Mutating a minibinder against N-formylglutamate deformylase

The target is N-formylglutamate deformylase: MMVEEKVSSPSEIRQGTSPVILGFPHTGTDVPPEIADRLNDNGRMLADTDWHIHQLYDGLLDSVTTVRATFHRYVIDANRDPAGVSLYPGQNTTGLIPETDFDGKAIWKEGAAPDEADIAARLRDFHAPYHAALAAEIERVRAIHGVAILYDCHSIRSHIPFLFEGKLPDFNIGTDVGKTCDSAIEQATLTVVEAAEGYDCVLNGRFKGGWTTRHYGRPDTGVHAIQMELAQSTHLQTEAPPFAYDAAKADRLRVHLKNILVRIEQIAPGLKR

The starting minibinder is: RKYRRFRLLDALRRFFASFFPDADDDLEDLFDDFFDGSGFDRETFEEFLDRFFGRTGNKYLAAYFRAAFDAFFKRLQQQ

Predicted structure:
Amino acid sequence: MMVEEKVSSPSEIRQGTSPVILGFPHTGTDVPPEIADRLNDNGRMLADTDWHIHQLYDGLLDSVTTVRATFHRYVIDANRDPAGVSLYPGQNTTGLIPETDFDGKAIWKEGAAPDEADIAARLRDFHAPYHAALAAEIERVRAIHGVAILYDCHSIRSHIPFLFEGKLPDFNIGTDVGKTCDSAIEQATLTVVEAAEGYDCVLNGRFKGGWTTRHYGRPDTGVHAIQMELAQSTHLQTEAPPFAYDAAKADRLRVHLKNILVRIEQIAPGLKR
Amino acid sequence: RKYRRFRLLDALRRFFASFFPDADDDLEDLFDDFFDGSGFDRETFEEFLDRFFGRTGNKYLAAYFRAAFDAFFKRLQQQ
């Protein structure tokens, strides 16, 4: 007889044997019907998704564990501090549940923006279960290998005048200025991306690591974290709807992403505690 | 052996502890009493939440921990 389906789970997990874990907090596009009804036409486009990066990373390192949020960031941002809600009611939740897209345009119907009860419910139903799953996989991996390395996968448009001036580099590596991982992981990542012809990069520039990276990346506990924020121009046909995956661009990019992951996996045994 | 069950409880313990890197001795004692105790039922957990977060007053974080506990508890029940 058929067991319960996992289609409504806030997380999608694939367990592997590597010390490396890939996190995907922003690839999910699931929006519960009652929340979807509150989005305006702009919000329903789900434009601020990390489009296709779980596909981009698929198969690069066969043995990785992956943890992916299935819900969309407009439901609640899995990469924001859940504890910050209580400090700044009303304003301090702009990061947890956005009121605008990255261009500053409203995403909720007039009068339908989330309130305190909505925030509490979404923390309970999406954010907490996702992070419980991620934390469980991190500890499973750490217990097996003596070390766990969380590689948190992100992407964003290369031009967002509302948020930053100019063009974002192709590879944006975040380690909270070296705090979240051993320097060997940071250096190996930087070495690969600096050698990647046709691409530019920055270490700890505008994107130094989000809450997930800073929260879990505590090397003295045997858990390392590094964030990769990719410019979407490196793997999308255009940075506009329908945000179509460009296989030729992606295949060129995947060479370098694979090299990073292989190097990090090779480093991991020397870091076990 | 019981190693895998203890690892799941260790994951829960580490997860909760990660939100309180500067916890004082009293909070650490409450934390240790719960995780080193024998009971993982709803009543015991709710008493822990009340004592632990009664000092902070953060209702969102208490509800958050309740949801995380439920997710971990389901894994323990499936073994």

All structures and outcomes here are computed, not measured by experiment.

The first round tries F15L on the binder's first helix, where F15 rests against the target's H131 and A135. Is the prediction a gain, a loss or neutral for binding? A loss. The model cannot place this variant with confidence, but leucine probably lacks the broad, flat surface needed here. F15 stays.

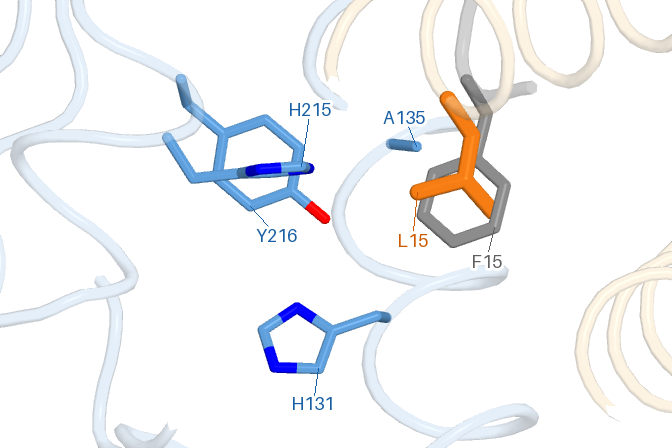
F15L near the target's H131, A135, H215 and Y216, with the old side chain gray, the new one orange and target residues blue. The close-ups each come from a single predicted structure, whose polar contacts are dashed; the text counts only contacts that most of the models share.

On the binder's fourth helix, Y64 lies against the target's P82, L123, H127 and A128 and hydrogen-bonds to H127. Could Y64K weaken the interaction? Yes, the predicted weakening is large. No reliable pose emerges, plausibly because a flexible, charged lysine suits this largely nonpolar patch poorly. The tyrosine remains.

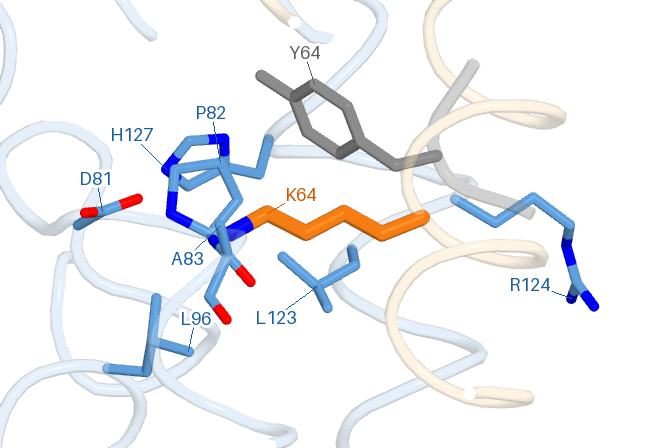
Y64K laid onto the earlier design's pose, near the target's P82, L123 and H127.

Further along that helix, F72 touches the target's A132 and A136. Would F72Y be expected to bind better or worse than the best design so far? Worse. Tyrosine keeps both contacts and adds a hydrogen bond to the backbone of A132, so the contacts alone do not explain the drop. The mutation is set aside.

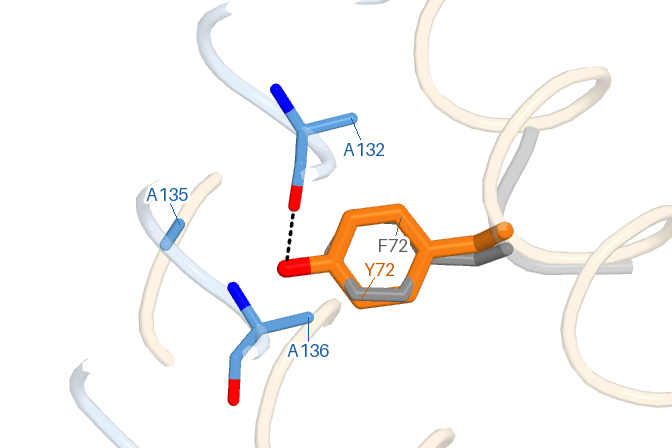
F72Y beside the target's A132, A135 and A136.

Back on the first helix, the binder's F19 nestles against the target's P82, W211 and H215. Does the binder attach better after F19L? No, it is predicted to attach far less well, and its placement becomes uncertain. These three target residues all have rings, which probably pair better with an aromatic face than with a branched leucine. F19 is retained.

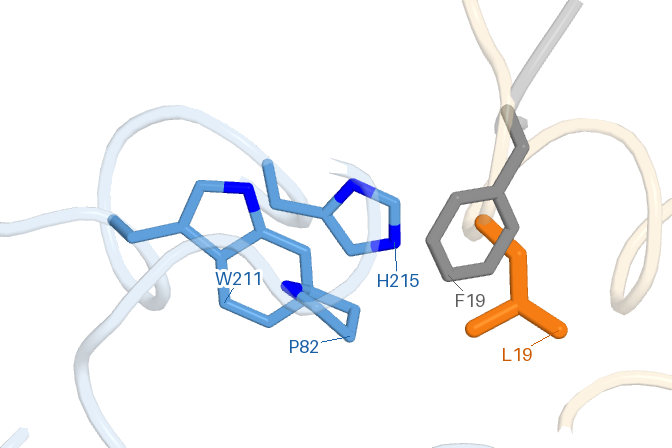
F19L with the target's P82, W211 and H215.

The next round tries F72V, replacing the binder ring that meets the target's A132 and A136. For predicted binding, is this an upgrade or a downgrade? A downgrade. Valine makes no lasting contact and seems too short to reach the target. Elsewhere, the binder's R14 gains packing against the target's E139, while its L61 loses touch with the target's A83. The starting design still leads.

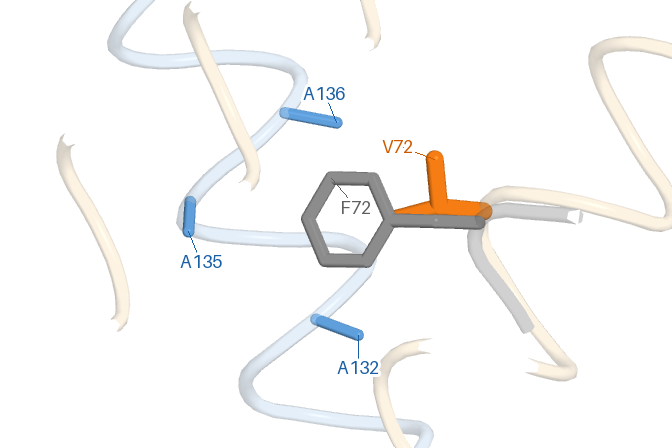
F72V near the target's A132, A135 and A136.

The binder's A67, within the fourth helix, touches the target's R124. In the model, does A67P tighten or loosen the complex? It loosens it greatly, leaving no trustworthy pose. Proline lacks the backbone NH that a helix needs for hydrogen bonding, so it may distort a main binding helix. It is not kept.

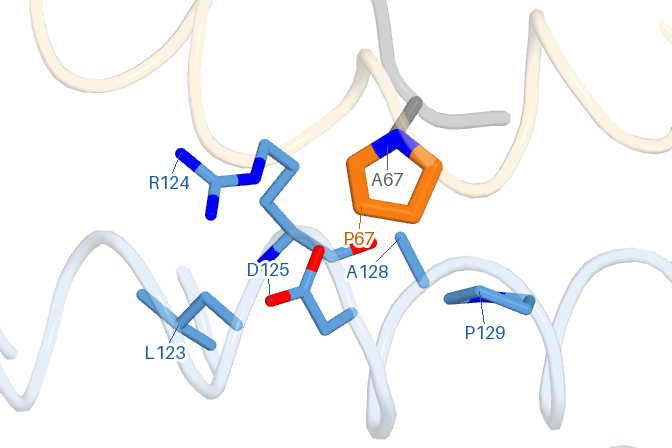
A67P laid onto the earlier design's pose, near the target's L123, R124 and A128.

A67M changes the same binder alanine, which sits against the target's R124. Does the model call this a gain, a loss or neutral? A large loss. The variant has no dependable pose, and since methionine is comfortable in helices, the cause is unclear. The design stays unchanged.

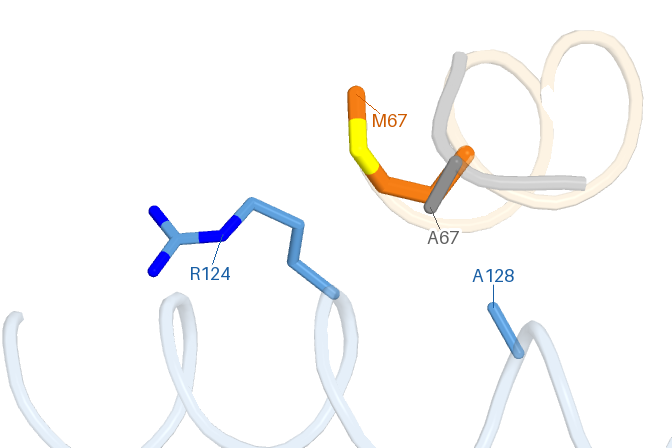
A67M beside the target's R124 and A128.

Near the end of the fourth helix, the binder's R75 lies over the target's A133 and A136. Could R75Y weaken the interaction? That is unlikely, as it is predicted to strengthen it. Tyrosine keeps both contacts, adds the target's I13 and E137, and hydrogen-bonds to E137. The pose also shifts, with new hydrogen bonds from binder R14 to target T221 and from binder Q79 to target Q15. A ring with a polar tip seems suited to a nonpolar patch edged by an acid, though the shift may contribute too. R75Y is carried forward.

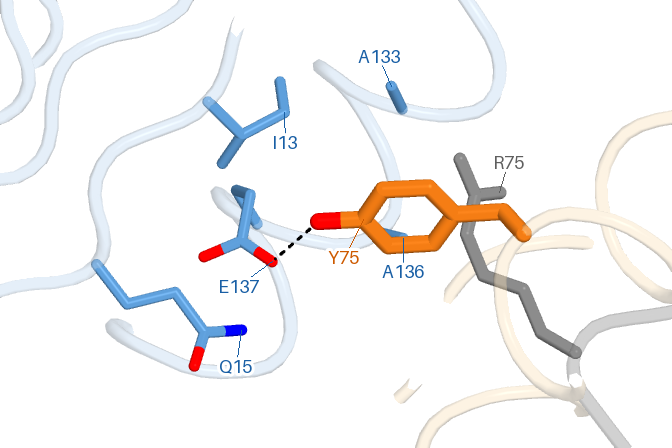
R75Y with the old binder laid onto the new pose, near the target's I13, A133, A136 and E137.

D26, on the binder's second helix, has no consistent contact with the target. Should D26E bind better or worse than the best design so far? Neither, as the prediction is about the same. Glutamate also stays clear of the target and keeps the charge, so the interface probably sees little difference. D26 stays.

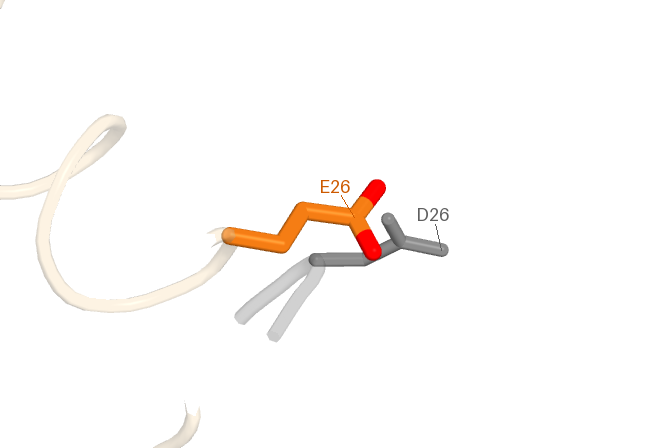
D26E, with no target residue close enough to be drawn.

In the best design so far, K59 on the fourth helix forms a salt bridge with the target's E116. Does the binder attach better after K59H? No, it is expected to attach about as before. Histidine gives up the bridge and finds no stable replacement, suggesting that this charge pair contributes little. The mutation is not adopted.

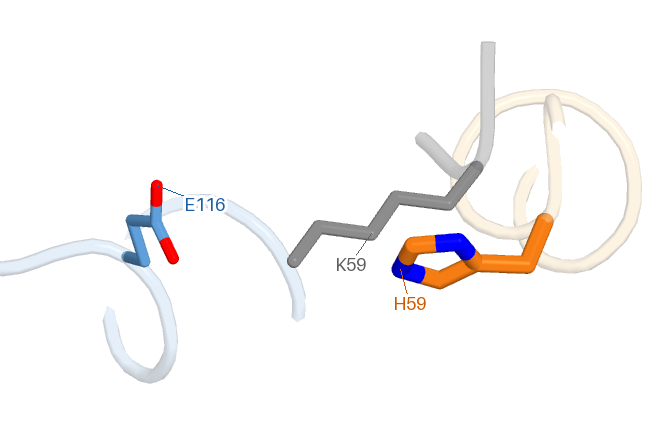
K59H and the target's E116.

Next door, the binder's Y60 touches the target's V85 and E116 and hydrogen-bonds to E116. Is Y60R an upgrade or a downgrade? A predicted upgrade. Arginine forms a salt bridge with E116 and leans on the target's L123. Its long chain and charged tip may suit this mixed surface, though the previous round cautions against crediting a salt bridge alone. Y60R joins R75Y.

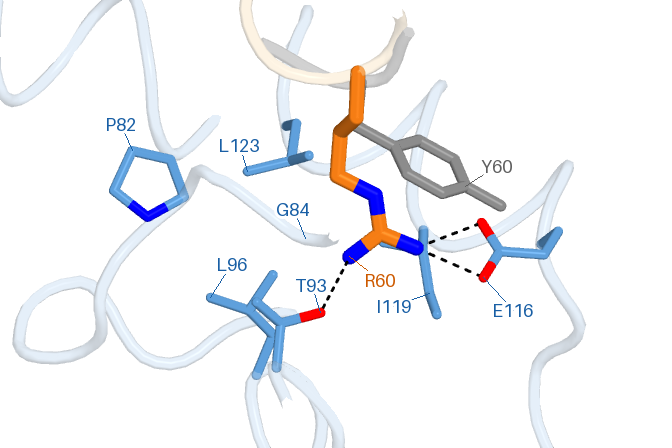
Y60R among target residues including P82, E116 and L123.

Another round returns to the binder's A67, still against the target's R124. Does A67L tighten or loosen the modelled complex? It tightens it. Leucine touches both L123 and R124 on the target, and binder A71 now meets target A128, although the binder's R60 and F72 lose their contacts with L123 and A136, respectively. Given methionine's result, the benefit probably comes from leucine's branched shape rather than bulk alone, though methionine was tried before the other two mutations were in place. A67L is kept.

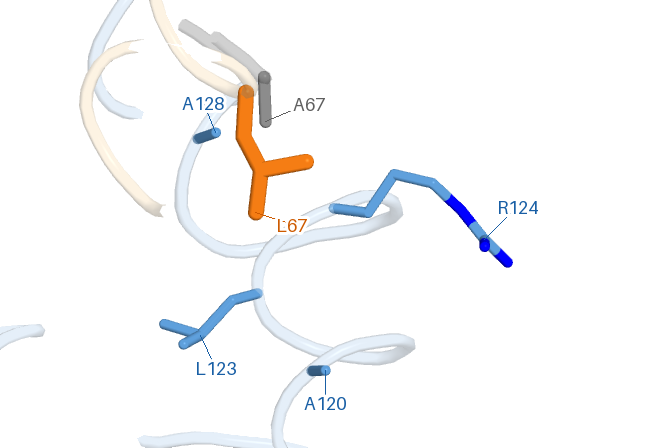
A67L beside the target's A120, L123, R124 and A128.

The binder's F72 now rests on the target's A132 and A135. Is F72L a gain, a loss or neutral for predicted binding? A loss. Leucine touches the target's A132 and A136, while binder F15 loses its hold on the target's H215 and Y216. Binder S18 picks up a backbone hydrogen bond to H215, and binder R7 comes near the target's similarly charged R140. Since tyrosine and valine also fare worse, phenylalanine's exact shape may help seat the binder. F72 remains.

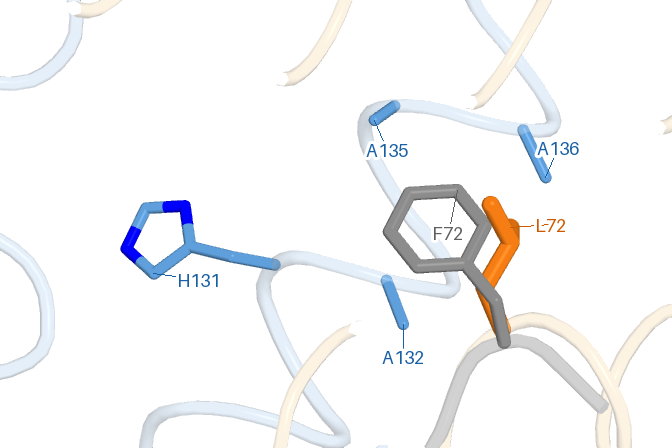
F72L with the target's H131, A132, A135 and A136.

In the best design so far, F15 contacts the target's H131, A135, H215 and Y216, with a backbone hydrogen bond to H215. Could F15S weaken the interaction? Yes, the model expects a severe weakening. Serine only grazes H215, and the binder's A11 and A71 lose contact with the target's E139 and P129, respectively. Together with F15L, this suggests that the site needs a large ring. The mutation is discarded.

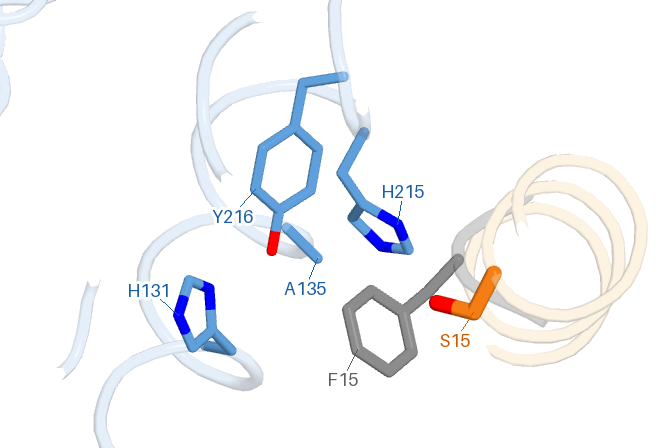
F15S near the target's H131, A135, H215 and Y216.

The best design overall carries Y60R+A67L+R75Y and is predicted to bind far better than the start, with a confidently modelled interface. Its sequence is: RKYRRFRLLDALRRFFASFFPDADDDLEDLFDDFFDGSGFDRETFEEFLDRFFGRTGNKRLAAYFRLAFDAFFKYLQQQ

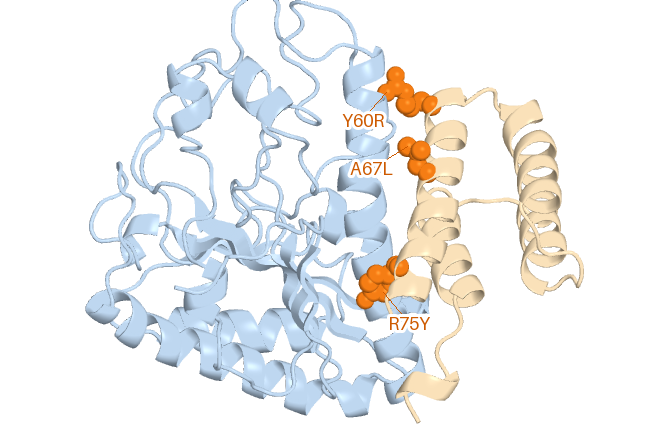
The final complex, with the target pale blue, the binder pale orange and side chains that differ from the start as orange spheres.

The predictions favor a binder that presents aromatic side chains from its first and fourth helices. They prefer phenylalanine at binder position 15 against the target's H131, A135, H215 and Y216, at 19 against P82, W211 and H215, and at 72 against A132 and A135. Tyrosine suits positions 64 and 75, where it combines packing with hydrogen bonds to the target's H127 and E137, respectively.

Leucine is favored at binder position 67, against the target's L123 and R124. Arginine is favored at 60, although in the final model it touches the target's A83 and shows no bridge to E116, so the reason remains uncertain. The swaps at 26 and 59 make little predicted difference. The predictions argue against shrinking the three phenylalanines, adding a hydroxyl at 72, placing lysine at 64, or putting proline or methionine at 67.